Interface edits in a nanobody against a superfamily 3 helicase domain

A surface that mixes hydrophobic side chains with exposed main chain poses a double problem: a binder must cover the greasy groups while supplying hydrogen-bond partners for the peptide groups it buries. Such a site, formed by loops, strand residues and a helix, was examined on the helicase superfamily 3 single-stranded DNA/RNA virus domain-containing protein from Bacillota. The binder was a 116-residue nanobody (VHH). All structures and outcomes came from computational prediction, and none was measured in a laboratory.

Target sequence: MVNLLIGPKGTGKTQIMIDLANKAVKDCNGNVVFIKKSHQDTFNLSFDIRVICMDDYAKVTGADAYLGFIYGMLSANHDIEAVFIDGLLKHSGISSDHMPAFIEELKNISKNDNVDFYVSLSAEKDSLAGVDMTDCTLLN

Starting nanobody: QLQLVESGGGLVQAGGSMRLSCAASGSIAGSQMGWHRQAPGKQRELVAAILGDDTKYDDSVKGRFTISRDNTKNTVYLQMNSLKVEDTAVYYCARRELGIVGRNYWGQGTQVTVSS

Co-folded model of the target and the binder:
Amino acid sequence: MVNLLIGPKGTGKTQIMIDLANKAVKDCNGNVVFIKKSHQDTFNLSFDIRVICMDDYAKVTGADAYLGFIYGMLSANHDIEAVFIDGLLKHSGISSDHMPAFIEELKNISKNDNVDFYVSLSAEKDSLAGVDMTDCTLLN
Amino acid sequence: QLQLVESGGGLVQAGGSMRLSCAASGSIAGSQMGWHRQAPGKQRELVAAILGDDTKYDDSVKGRFTISRDNTKNTVYLQMNSLKVEDTAVYYCARRELGIVGRNYWGQGTQVTVSS
């Protein structure tokens, strides 16, 4: 399942993502991963959550590189059950025009590897117009 | 195999002070370090955390507890002042390695008992 949280900057999406991740790590048997741009707000995430700050991986930019990063992470740890990606448009180098194709690939990964994705986007909801919402949930 | 060993716990009277230490078997530079506590019948809760020069404290301990670290000794400290009976708990040291292959580590815990 790919879960989407979309809205303008400053609408509380990061706090919602943090709260969901902290709940998920209590409820699942596997690992929870939280991907974000910077080290800011890392203290608010449970120490049981694996935290990845993409500023530490500056050459991972664009859809193919980002998907390769996700594939590599999941290949190295089959126990990952949930992946949270906060502020995808802020750090990924993926344009809004390419977002539908990127979401489709996340749906494929989610199905094939039994991983739930939670993705927050600082954008207007109309940027989802090209997204096939089959196997997606809009959280807001 | 990073190991975390807490020490310094014990019995203390209310209003007293105590310093906990957490010795790591390897480098703690670049890691997020924290102290958590678990009181009887309660869930484990964050007490204090440190990453670089930044710190965070639970509201119940602000102004009374101070987290610090010495990277040359690979040791994290929790200075606890003005102790209250409700501070009684097992205190755990924790380390979060950031990044794609990072691991999270927990110590075995040290008991702190605050008597009235």

Residues were numbered sequentially along each chain, without an antibody numbering scheme. In the starting model, CDR1 and CDR2 lay against target loop residues F43 and F47, and the framework also met target F47. CDR3 reached from that loop, along the target strand around V51, to target helix residues F69 and M73. All edits were in the binder. Each variant was made from and compared with the reference, meaning the best design up to that point.

1. A49E, R96G and I100P together were predicted to weaken binding greatly. In the reference, binder A49 (CDR2) lay against target F43 and F47, while in CDR3, R96 hydrogen-bonded to the target's loop backbone and I100 covered target I52, F69 and M73. The variant could not be placed reliably. A charge beside aromatic rings, a deleted side chain and a proline lacking a backbone NH were all plausible causes, and they could not be separated.

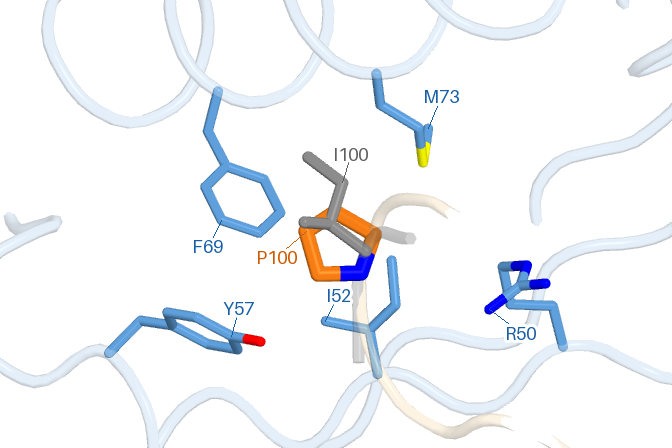
I100P is shown near target R50, I52, Y57, F69 and M73, with the old side chain gray, the new one orange and target residues blue. Throughout, dashed lines are the polar contacts of just the one model drawn; the text counts only contacts that most of the models share.

2. R96I alone ranked far worse. The arginine had hydrogen-bonded to the backbone of target T42, L45, S46 and I49 and rested against target F47 and V51. No dependable binding geometry emerged with isoleucine. A guanidinium group can donate to several carbonyls at once, so the likely loss was a polar anchor that a short hydrocarbon could not replace.

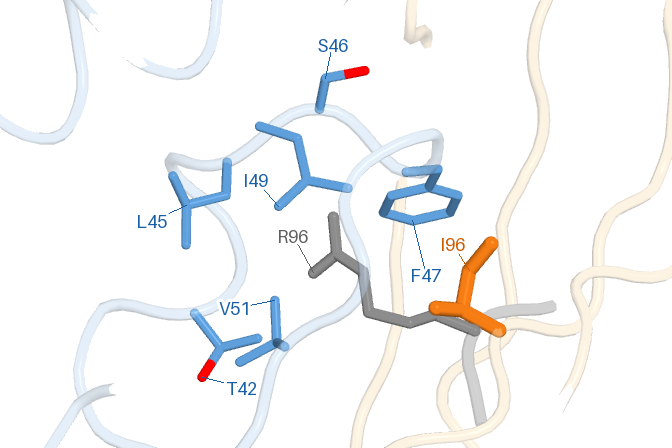
R96I is shown with target T42, L45, S46, F47, I49 and V51.

3. The variant combining G34Y, R95Y and G99H was predicted to bind much worse. Binder G34 (CDR1) and R95 (CDR3) had only grazed target F47, whereas G99 (CDR3) had shared a main-chain hydrogen bond with target V51. The new complex was too uncertain to interpret. Rings in place of glycines may have crowded the interface or reshaped the loops, but no single edit could be blamed.

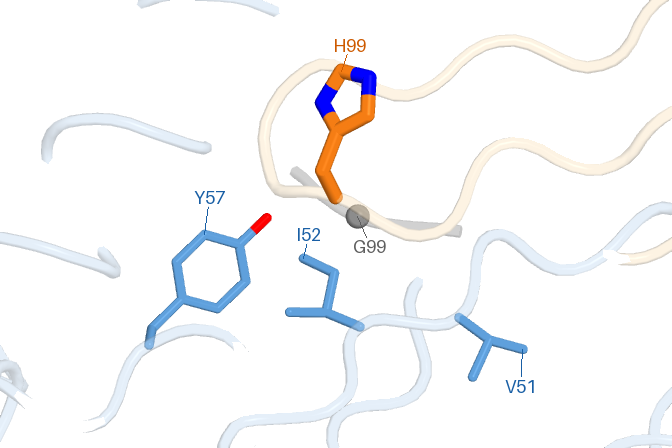
G99H is shown beside target V51, I52 and Y57.

4. Q32M, in CDR1, left predicted affinity essentially unchanged and was not retained. Glutamine had contacted target F43 and F47; methionine kept both and also reached target T42. These flexible side chains are similar in length, and the added nonpolar contact apparently offered no net benefit.

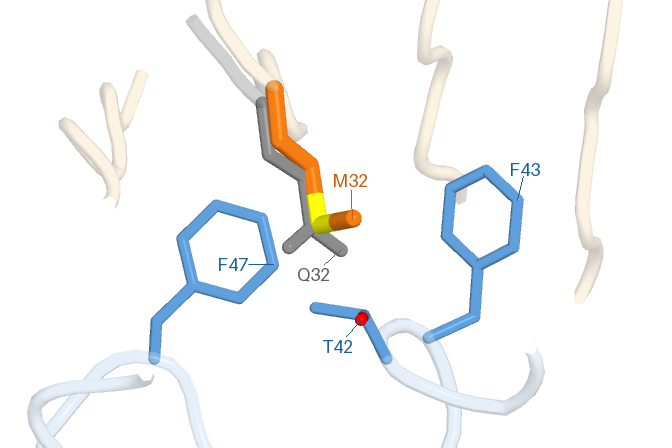
Q32M is shown with target T42, F43 and F47.

5. A49V, I100Y and N104Y were jointly computed to be highly unfavorable. Binder A49 had faced target F43 and F47, I100 had occupied the patch at target I52, F69 and M73, and N104 (CDR3) had hydrogen-bonded to the backbone of target F47. Every replacement was larger than the original, which suggested crowding, although the lack of a trustworthy model left this unconfirmed.

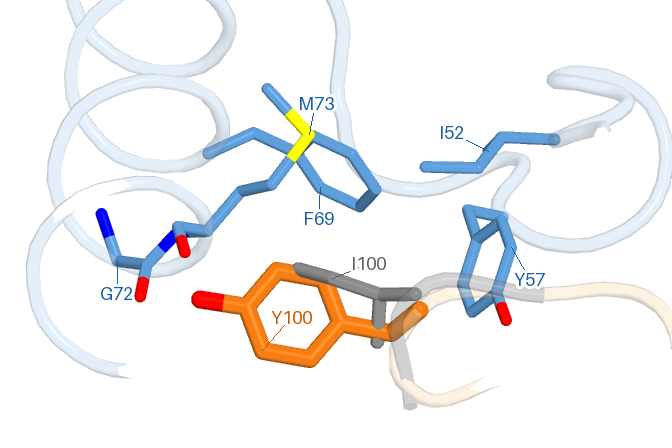
I100Y is shown among target I52, Y57, F69, G72 and M73.

6. With N104Y alone, predicted affinity decreased. The asparagine's hydrogen bond to the backbone of target F47 was probably hard to reproduce with a long, rigid phenol, though the variant's own contacts could not be assigned with confidence. The penalty was smaller than in variant 5, suggesting that A49V, I100Y or both had added to that loss.

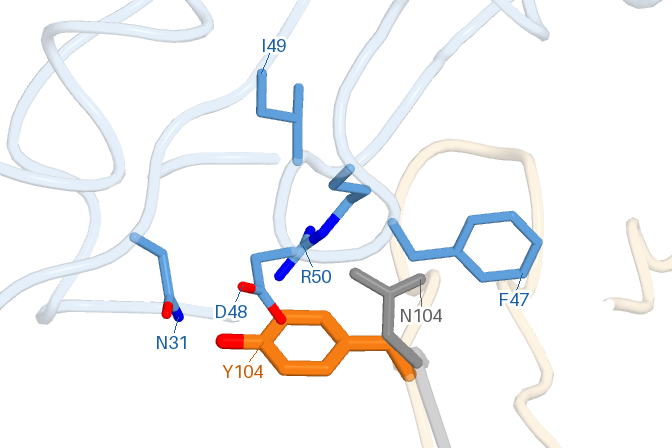
N104Y is shown with target N31, F47, D48, I49 and R50.

7. Q32E was predicted to strengthen binding. Glutamate preserved the glutamine's packing against target F43 and F47 and added a hydrogen bond to target T42. A carboxylate is a good acceptor for a threonine hydroxyl. Because methionine had touched the same threonine without benefit, the polar interaction was the likelier source of the gain. This variant became the reference.

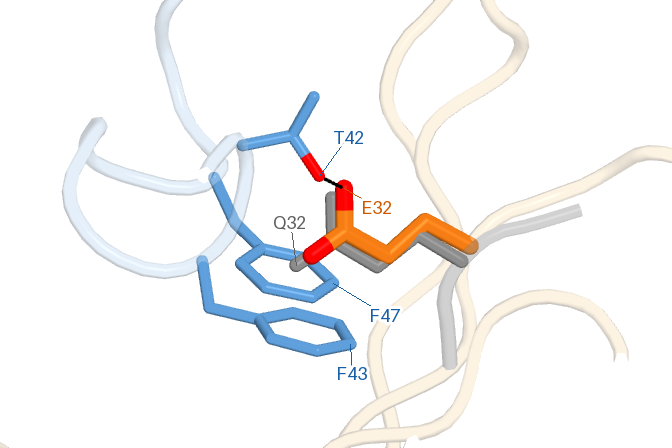
Q32E is shown with target T42, F43 and F47.

8. G99F ranked worse than the new reference. The glycine's main-chain hydrogen bond to target V51 disappeared, and the phenyl ring made only glancing contact with target V51, I52 and Y57. A salt bridge appeared between binder R44 and target D48 but did not offset the change. Glycine probably allowed CDR3 to approach the target strand more closely than a bulky residue could.

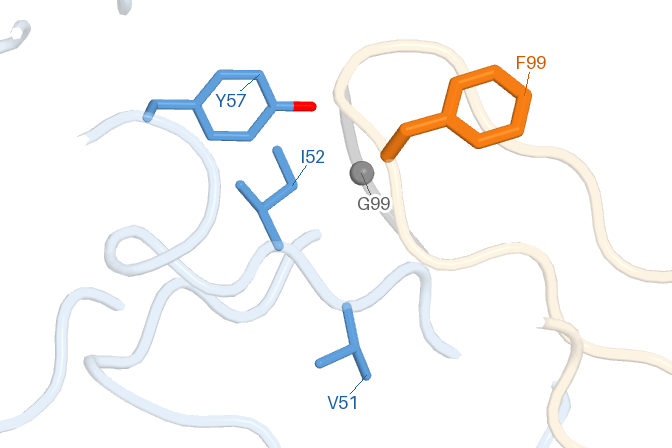
G99F is shown beside target V51, I52 and Y57.

9. Predicted affinity decreased sharply with K56L, R96L and E97F. Binder K56 (CDR2) had contacted target F43 and hydrogen-bonded to target N44, while E97 (CDR3) had lacked a consistent partner. The variant had no well-defined position on the target. Leucine cannot make the hydrogen bonds of binder R96, which, given variant 2, may have been enough to explain the result.

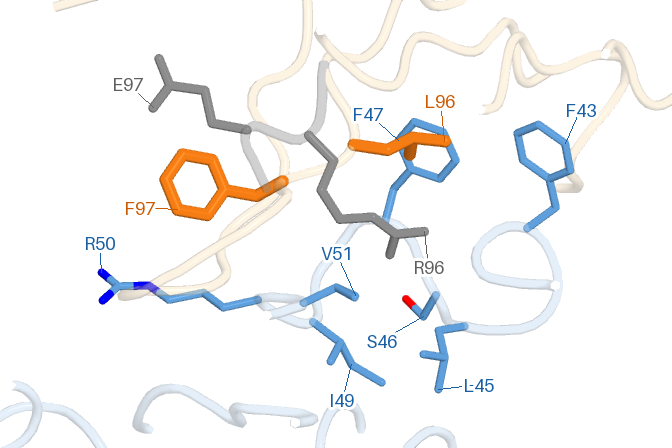
R96L and E97F are shown near target F43, L45, S46, F47, I49, R50 and V51, with the variant superposed on the earlier design's pose.

10. L98F, in CDR3, was predicted to bind far better. Leucine had contacted target H39 and V51 in the reference, and phenylalanine extended that coverage to target T42 and C53. Binder E32 also gained packing against target T42, as did binder N104 against target F47. The broad, flat ring appeared to fill the space between the target's loop and strand more completely. F98 was carried forward with E32.

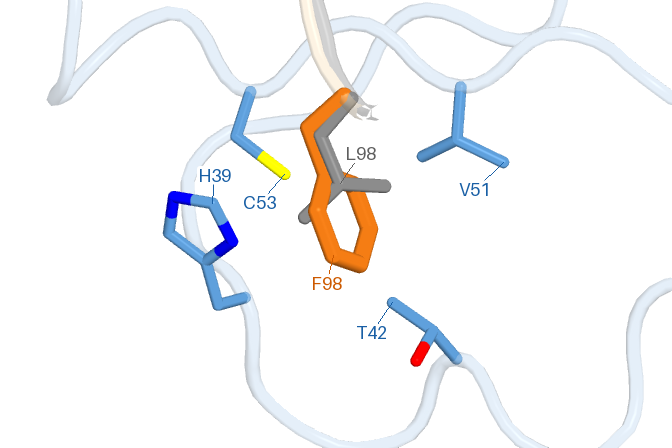
L98F is shown with target H39, T42, V51 and C53.

11. E32I was computed to be strongly unfavorable. Isoleucine still met target F43 and F47 but lost both the hydrogen bond and the packing with target T42. CDR3 also loosened: binder I100 lost packing against target Y57, and binder N104 lost packing against target F47 and a hydrogen bond to the backbone of target I49. The β-branched side chain may therefore have shifted the binder as well as removing a polar contact.

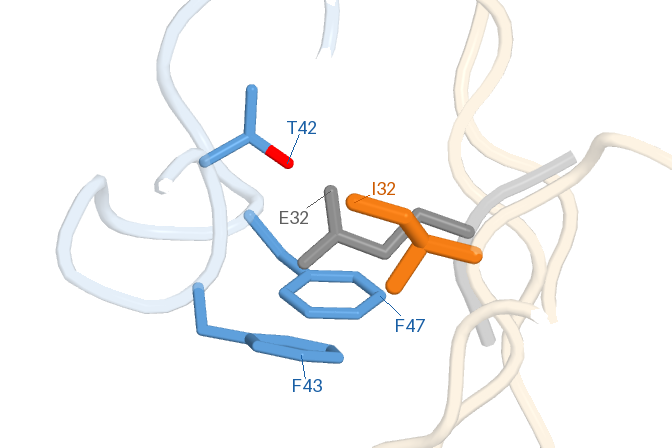
E32I is shown with target T42, F43 and F47.

12. G102Q, in CDR3, was predicted to weaken binding. Glycine and glutamine each only brushed target R50 in this comparison, so local contacts did not explain the result. Nearby, however, binder I100 lost its backbone hydrogen bond and packing with target Y57. Glycine may have permitted a loop conformation that kept I100 seated.

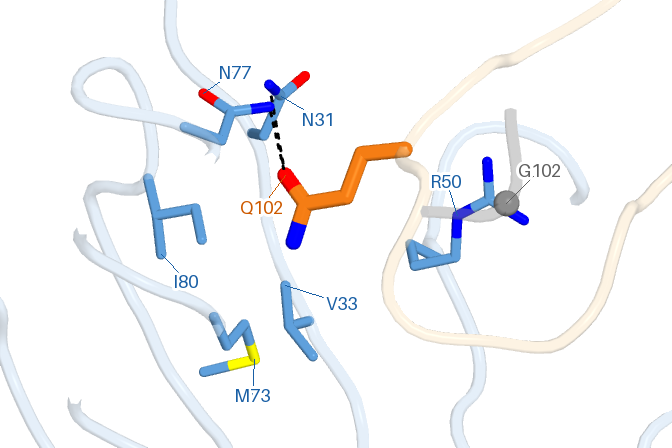
G102Q is shown near target N31, V33, R50, M73, N77 and I80, with the old binder superposed on the new pose.

13. K56H, V101L and S at position 104 (N104S) together ranked better. Histidine kept the lysine's contact with target F43 but not its hydrogen bond to target N44. In CDR3, leucine lightly touched target R50, where valine had had no stable partner. Serine retained the asparagine's hydrogen bond to the backbone of target F47, but lost the packing there and the bond to target I49. Elsewhere, binder E32 and D54 lost packing against target T42 and F43, respectively, and binder R96 lost its bond to target I49. These changes, mostly losses, did not account for the gain, and no edit could be credited individually. All three entered the reference.

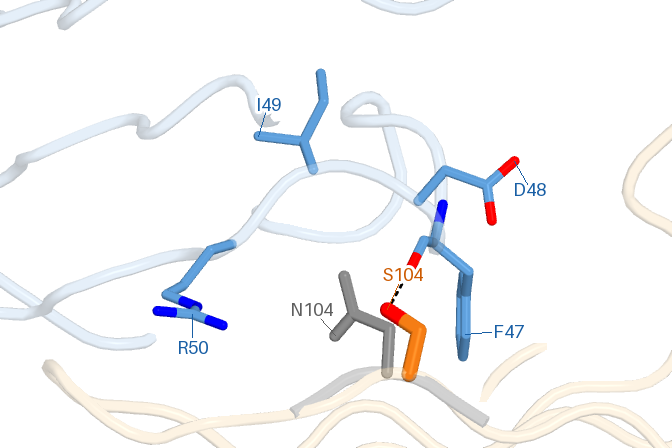
N104S is shown with target F47, D48, I49 and R50.

14. H56Y ranked about the same, and histidine was kept. Either ring lay against target F43, and with tyrosine, binder D54 regained contact with that residue. The position seemed to tolerate a larger aromatic group without profiting from it.

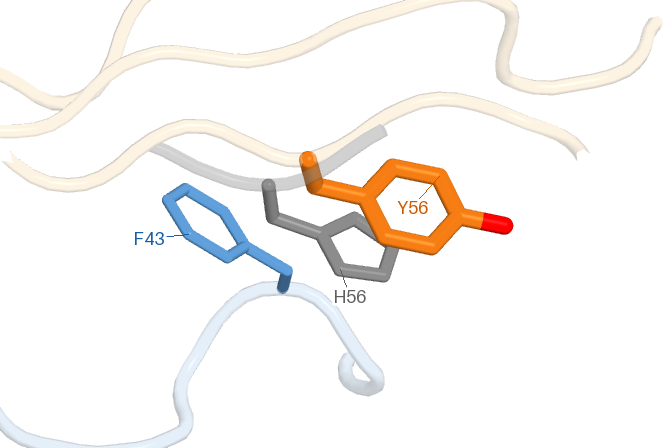
H56Y is shown beside target F43.

15. The combination of E32Y, G99L and G102I was predicted to bind far worse. Tyrosine kept a hydrogen bond to target T42, added one to the backbone of target H39, and leaned on target T42 and F43 instead of F47. Both glycine replacements lost their backbone hydrogen bonds, to target V51 and R50 respectively, leaving marginal contact. Binder R96 and W106 lost hydrogen bonds to target T42 and D48, while binder H36, Q43 and R44 gained interactions with target F47, K26 and D48. The pattern suggested that the binder had shifted as CDR3 lifted from the strand, although the edits' separate effects were unresolved.

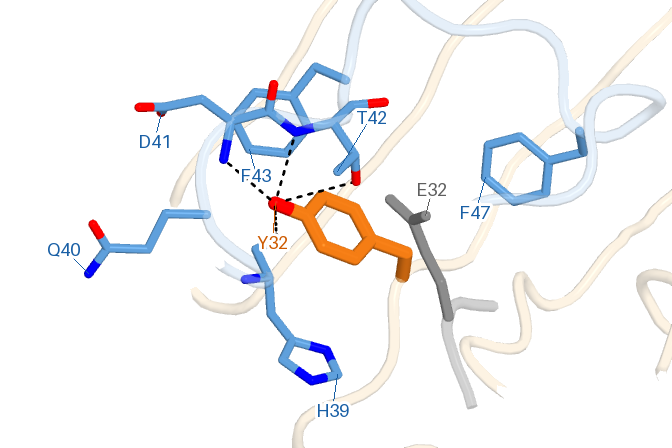
E32Y is shown with target H39, Q40, D41, T42, F43 and F47.

16. R96M, L101W and G102D caused a large decrease in predicted affinity. Binder R96 had bonded to the backbone of target T42, L45 and S46, L101 had skimmed target R50, and the G102 backbone had bonded to that same arginine. No reliable complex was obtained. Methionine offers length without hydrogen-bond donors, and the outcome matched every other replacement of R96, though the accompanying edits may have contributed.

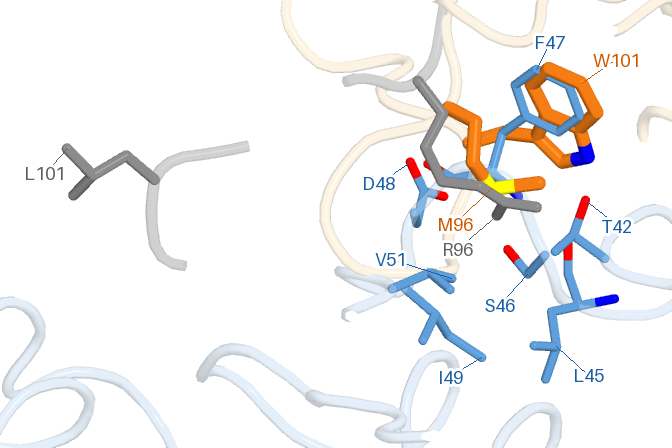
R96M and L101W are shown near target T42, L45, S46, F47, D48, I49 and V51, with the variant superposed on the earlier design's pose.

17. E32M, H56F and S104L were together computed to be unfavorable. Methionine contacted target T42, F43 and F47 without the glutamate's hydrogen bond, phenylalanine replaced histidine against target F43, and leucine exchanged the serine's hydrogen bond to target F47 for packing. Binder L46 and D54 gained contact with target F47 and F43, but binder R96 lost packing against target L45 and V51, as did binder W106 against target F47. Added hydrophobic surface apparently failed to compensate for the lost interactions, though no edit was isolated.

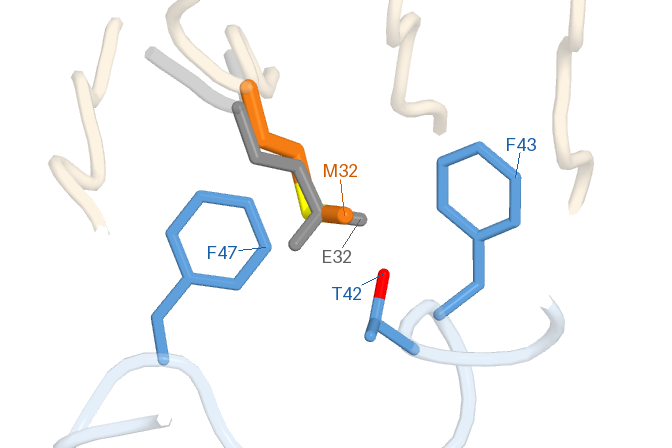
E32M is shown with target T42, F43 and F47.

The best design overall was variant 13, which carried Q32E, K56H, L98F, V101L and N104S. It ranked far better than the starting nanobody, and its interface was predicted with confidence.

Final nanobody: QLQLVESGGGLVQAGGSMRLSCAASGSIAGSEMGWHRQAPGKQRELVAAILGDDTHYDDSVKGRFTISRDNTKNTVYLQMNSLKVEDTAVYYCARREFGILGRSYWGQGTQVTVSS

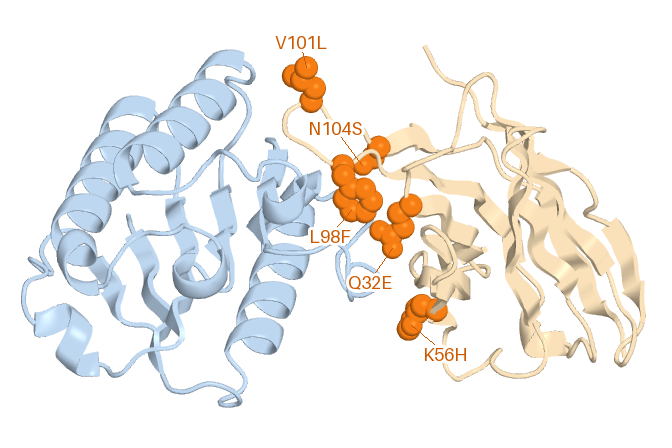
The whole final complex is shown with the target pale blue, the binder pale orange and side chains that differ from the start as orange spheres.

The predictions favored a binder that satisfied this target's exposed backbone while covering the hydrophobic groups beside it. CDR3 carried much of the interface, with arginine at 96 bonding to the target loop, phenylalanine at 98 spanning target H39, T42, V51 and C53, and glycines at 99 and 102 bringing the main chain to target V51 and R50. Binder I100 covered target Y57, F69 and M73, although it was never edited alone. Outside CDR3, glutamate at 32 was preferred as a partner for target T42, and framework H36 and W106 flanked target F47. Binder position 56 accepted histidine or tyrosine against target F43, and position 104 suited a small polar residue able to reach the backbone of target F47. The predictions argued against replacing binder R96, enlarging G99 or G102, placing tyrosine at 104, or trading E32 for a purely hydrophobic side chain.